The target was the bacterial molybdopterin synthase sulfur carrier subunit.

Target sequence: MKIKLLGFGIVREIFGNQSIEIDVDEGLTVSGLRGVLETKYPKMMSLKSYMIALDEEYADENQEISNLHEIAVIPPVSGG

Starting nanobody, numbered sequentially along the chain: EVQLVESGGGLVQPGGSLRLSCAASGFTFDASNESWVRQAPGKGLEWIGRIRLGGRIDYNPSLESLVTISRDNSKNTLYLQMNSLRAEDTATYYCARRVFNADLFGRMMDYWGQGTTVTVSS

Here is the predicted structure of the unmutated complex.
Amino acid sequence: MKIKLLGFGIVREIFGNQSIEIDVDEGLTVSGLRGVLETKYPKMMSLKSYMIALDEEYADENQEISNLHEIAVIPPVSGG
Amino acid sequence: EVQLVESGGGLVQPGGSLRLSCAASGFTFDASNESWVRQAPGKGLEWIGRIRLGGRIDYNPSLESLVTISRDNSKNTLYLQMNSLRAEDTATYYCARRVFNADLFGRMMDYWGQGTTVTVSS
């Protein structure tokens, strides 16, 4: 499935755009998405902490992602 | 310091139109949603709508035909256009901003303006 990720702050610089689209397996969890992001964009690993929000709520790590979600990658403000 | 300041309220006749503004200042972070909420005298808060993180606008279905939310990023200002106003639209109108910041262990911070009063009366 194809999903769209919104980047904010430093994440936009890491993505090279305000948002990115990636293809992922059906049933991918939030924790799985972190792995995909960190493989594709190694600089994501230098962020001490970042949060994933689904439809403007911070998501649990075991929560499944769908192509209907609005997905936001929220960096730490002080982290870079 | 962060501030949200509403303006544009006042007395308006039934059937009239009014545009409210919410000027934001002091915000240094970009991950936020922005909302309009109102409170009629003696009533609870009623959500009007919001601009999502990605820019999509959600409306309260009961108000969707009566209001339009927009934003001017160059002025850091949120707008609420109201048309065909009725006496029941008399309320204090607030803007609010919910900020997403991973530094605070995933806490969301809400900021509110002081409100602007709209009175719809003959």
């Amino acid at each position: 499935m194809k999903i769209k990720l919104l980047g904010f702050g430093i994440v936009r610089e890491i993505f090279g755009n305000q948002s990115i689209e990636i293809d992922v397996d059906e049933g991918l969890t939030v924790s799985g998405l972190r792995g995909v992001l960190e493989t594709k964009y190694p600089k994501m690993m230098s962020l001490k902490s970042y949060m994933i929000a689904l439809d403007e709520e911070y998501a649990d790590e075991n929560q499944e992602i769908s192509n209907l979600h609005e997905i936001a990658v929220i960096p730490p403000v002080s982290g870079g | 310091e962060v501030q949200l300041v509403e303006s544009g309220g006042g007395l308006v006749q039934p059937g009239g139109s009014l545009r409210l503004s919410c000027a934001a200042s002091g915000f240094t972070f970009d991950a936020s949603n922005e909302s309009w909420v109102r409170q009629a005298p003696g009533k609870g808060l009623e959500w009007i709508g919001r601009i999502r993180l990605g820019g999509r606008i959600d409306y309260n279905p009961s108000l969707e035909s009566l209001v339009t939310i927009s934003r001017d990023n160059s002025k850091n200002t949120l707008y609420l256009q109201m048309n065909s106003l009725r006496a029941e639209d008399t309320a204090t109108y607030y803007c609010a901003r919910r900020v997403f910041n991973a530094d605070l262990f995933g806490r969301m911070m809400d900021y509110w303006g002081q409100g602007t009063t709209v009175t719809v009366s003959s």

All structures and outcomes described here were computed by a predictive model, not measured in an assay.

The first variant carried G54R in CDR2, where the glycine only grazed Leu6 and Glu70 of the target. When introduced into the starting nanobody, G54R was predicted to impair binding severely. The complex could not be modelled reliably, but a long arginine may simply have been too large for a position so close to the target surface.

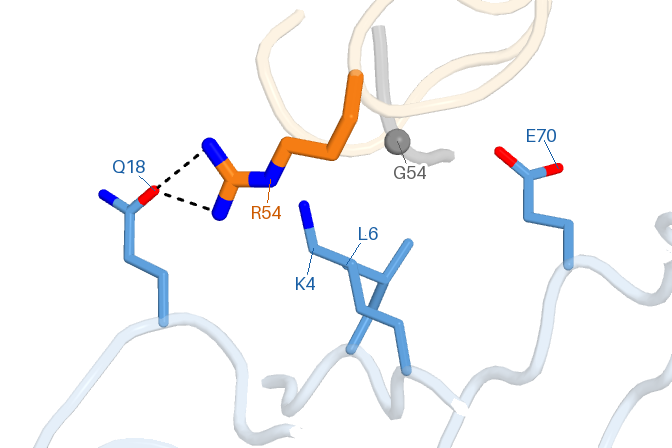
G54R beside target Lys4, Leu6, Gln18 and Glu70, with the old side chain in gray, the new one in orange and target residues in blue. The close-ups each come from a single predicted structure, whose polar contacts are dashed; the text counts only contacts that most of the models share.

N33P replaced a CDR1 asparagine that lay against target Glu56 and formed a hydrogen bond with it. The mutation was predicted to be detrimental to binding. No dependable placement emerged, although proline cannot donate such a hydrogen bond and may also have distorted the loop.

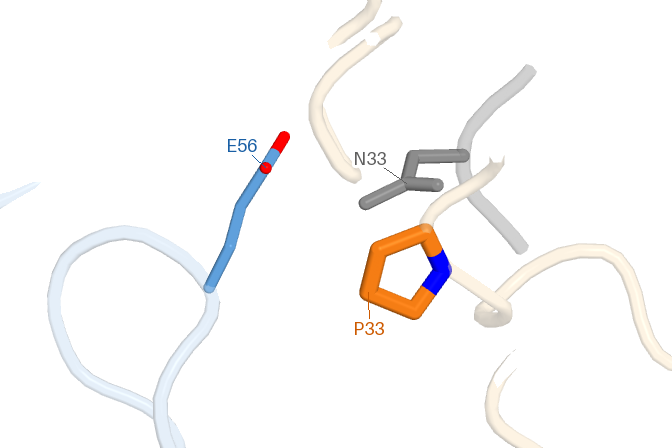
N33P beside target Glu56.

In CDR3, A102P altered an alanine that nestled among target Tyr50, Met51, Pro75 and Pro76 and shared a main-chain hydrogen bond with Pro75. The model expected binding to fall sharply, and the starting design remained the baseline. The bound arrangement was uncertain. Proline has a rigid ring and no amide hydrogen, which plausibly ruled out this close approach of the two backbones.

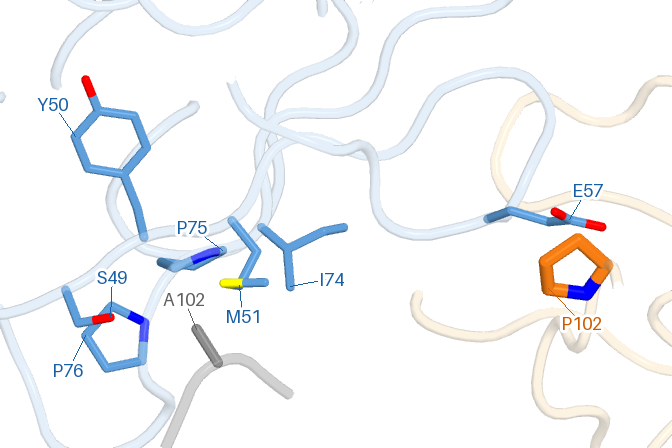
A102P laid onto the baseline pose, with target Tyr50, Met51, Pro75 and Pro76.

R50K/M108T changed a CDR2 arginine that formed a salt bridge with target Glu56 and a CDR3 methionine that rested on target Tyr58. So edited, the nanobody was predicted to bind more strongly, and it became the baseline. Lys50 preserved the positive charge and the salt bridge, while the shorter Thr108 still reached Tyr58. These unchanged partners did not explain the gain, nor did the variant separate the two mutations.

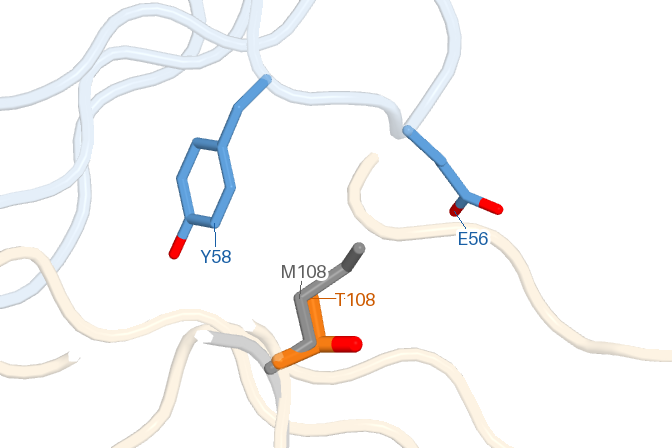
M108T with target Glu56 and Tyr58.

N101G removed a CDR3 side chain that touched target Val77 and hydrogen-bonded to its backbone, at a position whose own backbone bonded to target Tyr58. The mutation greatly improved predicted binding and was carried forward. Gly101 kept the bond to Tyr58, and binder Leu104 now settled against Val77, although Thr108 drew away from Tyr58. The small size and conformational freedom of glycine probably let the loop seat itself better, outweighing the lost hydrogen bond.

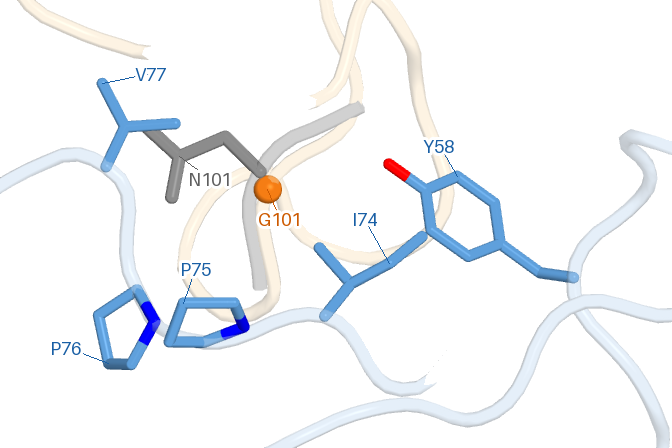
N101G with target Tyr58 and the stretch from Ile74 to Val77.

L104I exchanged the CDR3 leucine lying on target Val77 for its isomer. Applied to the new baseline, it was predicted to be harmful to binding. Ile104 only skimmed target Pro76, Val77 and Ser78, and binder Ala102 lost its contacts with target Tyr50 and Met51 and its bond to Pro75. Branching next to the backbone may have shifted the loop, at a cost that new contacts from binder Gly106 and Thr108 to target Tyr58 did not repay.

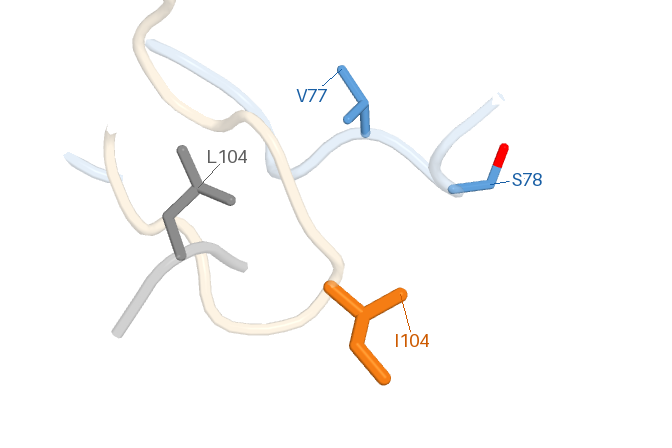
L104I with target Val77 and Ser78, the baseline binder laid onto the variant's pose.

L53I/G101D altered both the glycine bonded to target Tyr58 and a CDR2 leucine that contacted target Phe8 and Glu56, with a backbone hydrogen bond to the latter. For this pair, the model expected binding to fall. Ile53 retained the leucine's interactions. Asp101 engaged target Val77, while binder Asp103 lost its hydrogen bond to that residue and Leu104 lost its contact with it. The rearrangement pointed to position 101, although this variant alone could not establish the cause.

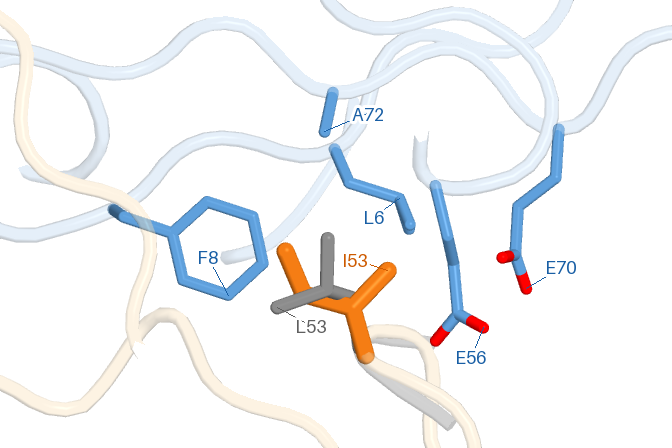
L53I with target Leu6, Phe8, Glu56, Glu70 and Ala72.

R52G/F100I replaced a CDR2 arginine that lay along target Glu56 and formed a salt bridge with Glu70, together with a CDR3 phenylalanine set against target Glu56, Tyr58 and Ile74. The edited nanobody was predicted to bind far less strongly and could not be placed with confidence. Losing a charge pair and a broad aromatic surface probably removed support from both loops, though the share of each was unresolved.

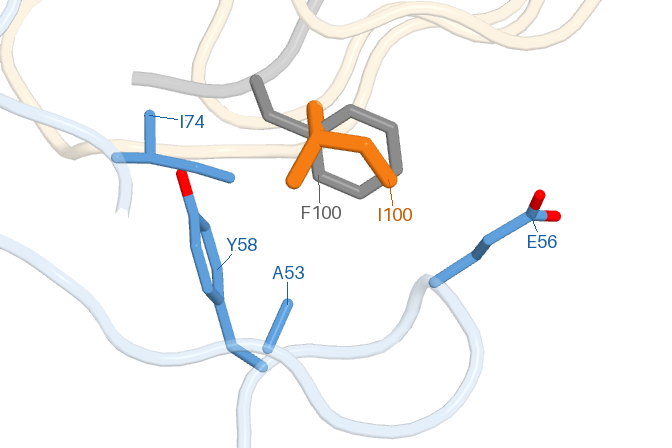
F100I with target Ala53, Glu56, Tyr58 and Ile74.

A102I enlarged the CDR3 alanine, which in this baseline touched target Ser49 as well as Tyr50, Met51, Pro75 and Pro76. Its introduction impaired modelled binding. Ile102 lay outside that niche, merely brushing target Val77. Binder Asp103 lost its contact with Pro76 and its bond to Val77, and Leu104 moved from Val77 to Pro76. As with proline, the niche seemed unable to accommodate a side chain bulkier than a methyl group.

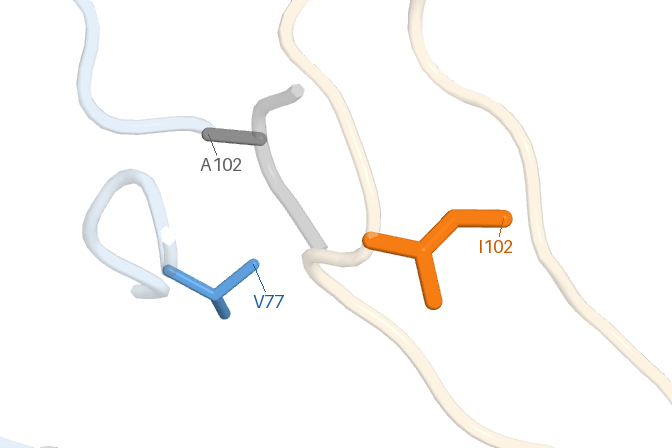
A102I with target Val77, the baseline binder laid onto the variant's pose.

G101D was then made alone, at the glycine whose backbone bonded to target Tyr58. It was predicted to be unfavorable for binding, so L53I was not needed to account for the earlier decline. Like the original asparagine, Asp101 touched target Val77 and bonded to its backbone, and binder Leu104 lost its hold there. An additional hydrogen bond apparently counted for less than the loop arrangement that glycine permitted.

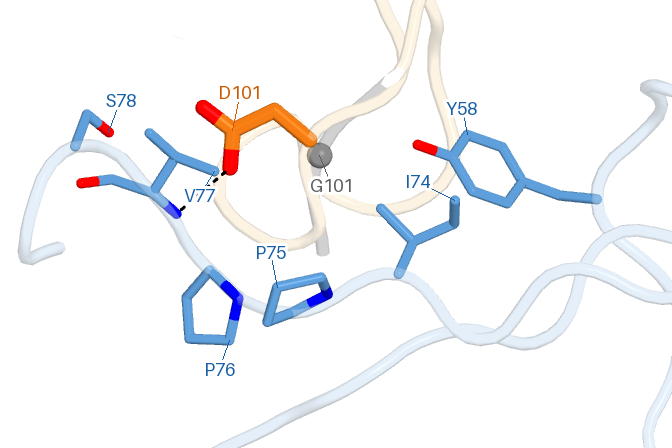
G101D with target Tyr58 and the stretch from Ile74 to Ser78.

G101W put a large aromatic residue in place of the same glycine, next to target Tyr58. Here the model expected binding to decline. Trp101 kept the backbone bond and leaned on target Val77, while binder Ala102 gained contact with target Ile74 but lost Tyr50, Pro76 and the bond to Pro75. Asparagine, aspartate and tryptophan thus all reached Val77 at the expense of a neighbour's contacts, suggesting that a side chain here crowded the loop.

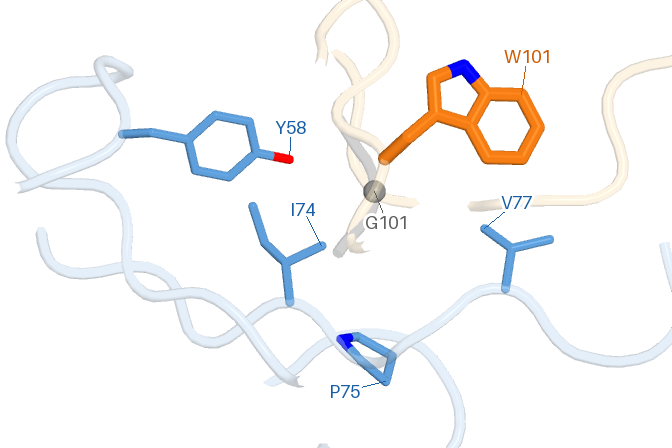
G101W with target Tyr58, Ile74, Pro75 and Val77.

F29D/D103E changed two residues that met target Val77. Phe29 in CDR1 rested against it, whereas Asp103 in CDR3 touched both Pro76 and Val77 and hydrogen-bonded to the Val77 and Ser78 backbone and the Ser78 side chain. With these mutations, the nanobody was expected to bind less strongly. Asp29 made no lasting contact, and Glu103 kept only Pro76, although binder Arg52 gained a salt bridge to target Asp55. The extra methylene of glutamate may have carried its carboxylate out of hydrogen-bonding position, but neither mutation was tested alone.

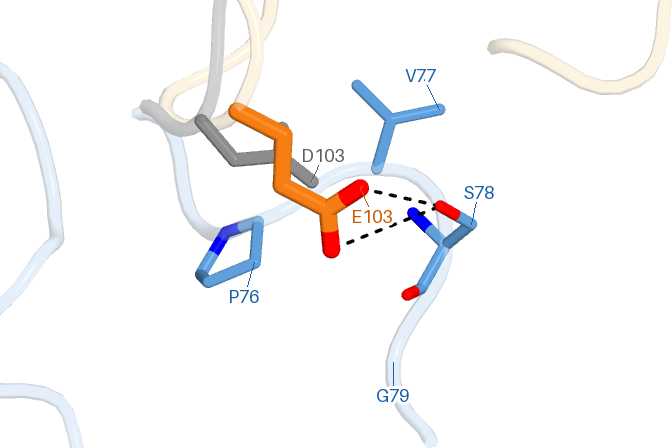
D103E with target Pro76, Val77, Ser78 and Gly79.

G54S/F100Y introduced a hydroxyl at each of two sites, the CDR2 glycine near target Leu6 and Glu70 and the CDR3 ring lying on target Glu56, Tyr58 and Ile74. Together the mutations improved predicted binding, and the variant became the baseline. Ser54 contacted Glu70 and hydrogen-bonded to it, while Tyr100 kept the ring's contacts and added a bond to the Glu56 backbone. Either or both may have helped by reaching a nearby acceptor with little added bulk, in contrast to arginine at position 54.

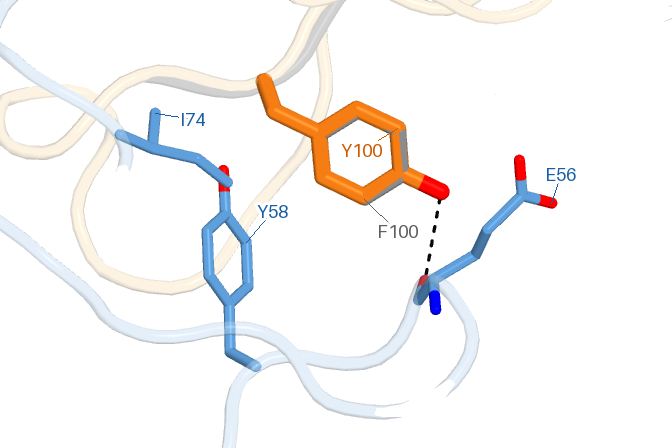
F100Y with target Glu56, Tyr58 and Ile74.

T108M restored the starting methionine in CDR3, where threonine now made only glancing contact with target Tyr58. Applied to this baseline, it was predicted to be strongly detrimental to binding. Met108 lay against Tyr58, binder Gly106 bonded to the same residue, and binder Arg98 paired with target Glu57. However, Ser54 no longer sat closely against target Glu70, and Ala102 parted from target Ser49 and Tyr50. The longer side chain may have tilted the binder away from more valuable contacts, which also suggested that M108T had contributed to the earlier gain.

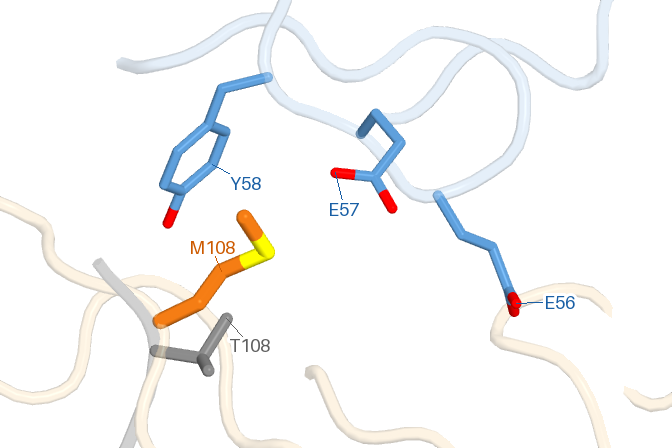
T108M with target Glu56, Glu57 and Tyr58.

F29Y/D30E modified adjacent CDR1 residues. Phe29 touched target Val77, and Asp30 contacted target Phe8, bonded to the Gly9 backbone and formed a salt bridge with Arg12. The model expected binding to hold at about the same level, and the baseline was retained. Tyr29 had no persistent partner, and Glu30 only grazed Phe8 and Gly9. These CDR1 interactions therefore appeared to contribute little, making D103E the likelier cause of the decline with F29D/D103E.

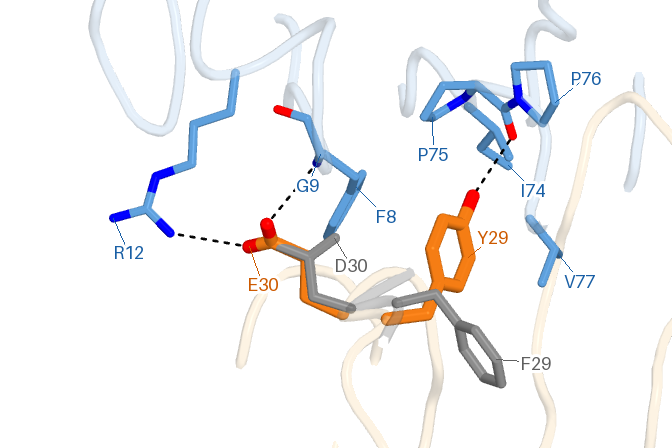
F29Y/D30E with target Phe8, Gly9, Arg12 and Val77.

Y100F/D103S removed the CDR3 hydroxyl bonded to the backbone of target Glu56 and the carboxylate bonded to target Val77 and Ser78. The resulting nanobody was predicted to bind much less strongly. Phe100 kept its packing without the hydrogen bond, and Ser103 scarcely reached Val77. Binder Ser54 and Ala102 also lost packing, despite new contacts from Gly101 to Val77 and from Thr108 to target Tyr58. Serine was probably too short to reproduce the aspartate's bonds, but its effect could not be separated from that of Y100F.

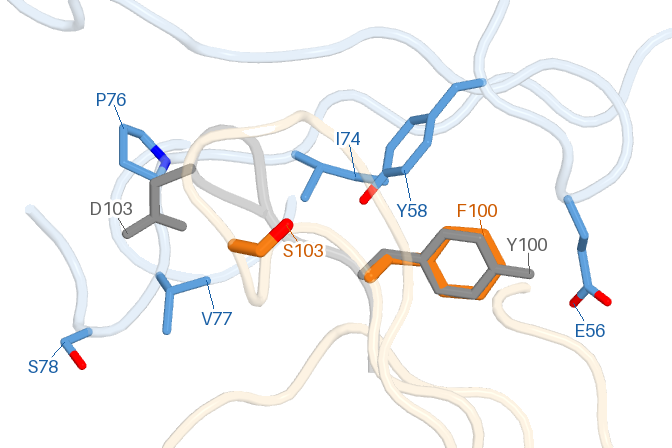
Y100F/D103S with target Glu56, Tyr58, Ile74, Pro76, Val77 and Ser78.

N33E substituted the CDR1 asparagine hydrogen-bonded to target Glu56. When introduced, it weakened computed binding. Glu33 remained against Glu56, placing two negative charges side by side where the hydrogen bond had been. Their repulsion probably outweighed a new salt bridge from binder Arg52 to Glu56, and, as with N33P, the position had lost its hydrogen-bond donor.

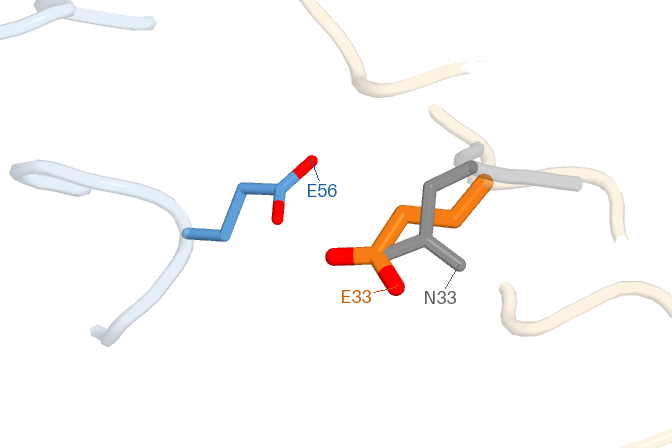
N33E beside target Glu56.

R52Y/T108N replaced the CDR2 arginine that contacted target Glu56 and paired with Glu70, along with the CDR3 threonine at the edge of target Tyr58. The combination was predicted to be highly damaging to binding and gave no trustworthy model of the complex. Both variants lacking Arg52 fared this way, consistent with a need for positive charge at this acidic patch, although each carried a second mutation.

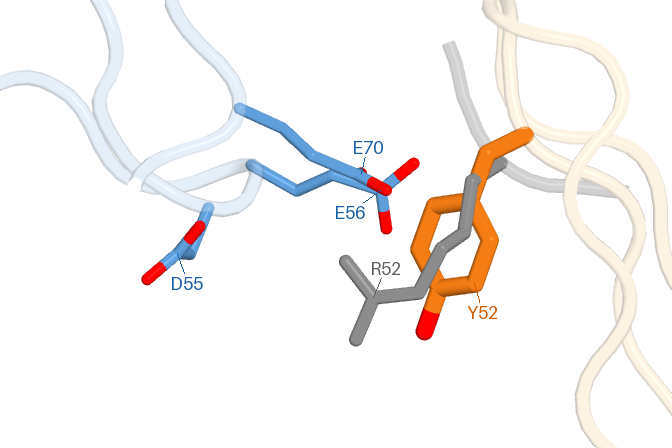
R52Y laid onto the baseline pose, with target Asp55, Glu56 and Glu70.

The best design overall carried R50K/G54S/F100Y/N101G/M108T. It had a confidently modelled interface and was predicted to bind far better than the starting nanobody.

Its sequence was: EVQLVESGGGLVQPGGSLRLSCAASGFTFDASNESWVRQAPGKGLEWIGKIRLSGRIDYNPSLESLVTISRDNSKNTLYLQMNSLRAEDTATYYCARRVYGADLFGRTMDYWGQGTTVTVSS

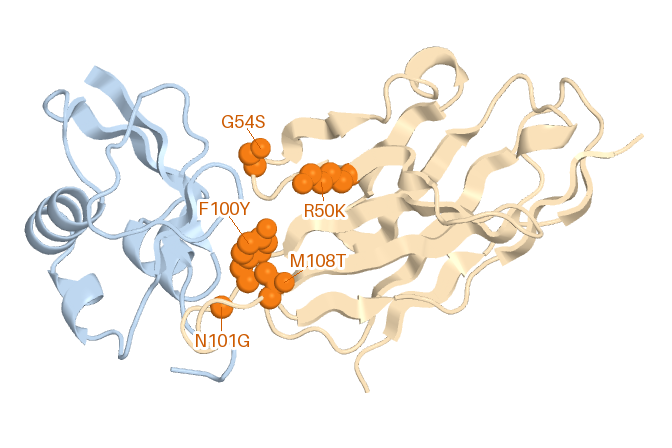
The whole final complex, with the target in pale blue, the binder in pale orange and the side chains that differ from the start as orange spheres.

Taken together, the predictions favored a binder that met two regions of the target. The acidic patch around target Glu56 and Glu70 was best served by positive charges and hydrogen-bond donors, supplied by binder Asn33, Lys50, Arg52 and a small Ser54. Binder Leu53 spanned target Phe8 and Glu56, and the ring of Tyr100 covered target Tyr58 and Ile74 while its hydroxyl reached the Glu56 backbone. The benefit of Ser54 and Tyr100 was seen only as a pair. Proline or an acid at binder position 33 and arginine at 54 were disfavored, as were the variants lacking Arg52.

The second region, target Ser49 to Met51 together with Pro75 to Ser78, appeared to reward a close fit of CDR3. The predictions favored glycine at binder position 101, alanine at 102, probably aspartate at 103, leucine over isoleucine at 104 and a compact threonine over methionine at 108, whereas CDR1 positions 29 and 30 tolerated conservative change. Added bulk at 101, 102 or 108 was best avoided, because the new contacts it brought came with the loss of others and with weaker predicted binding.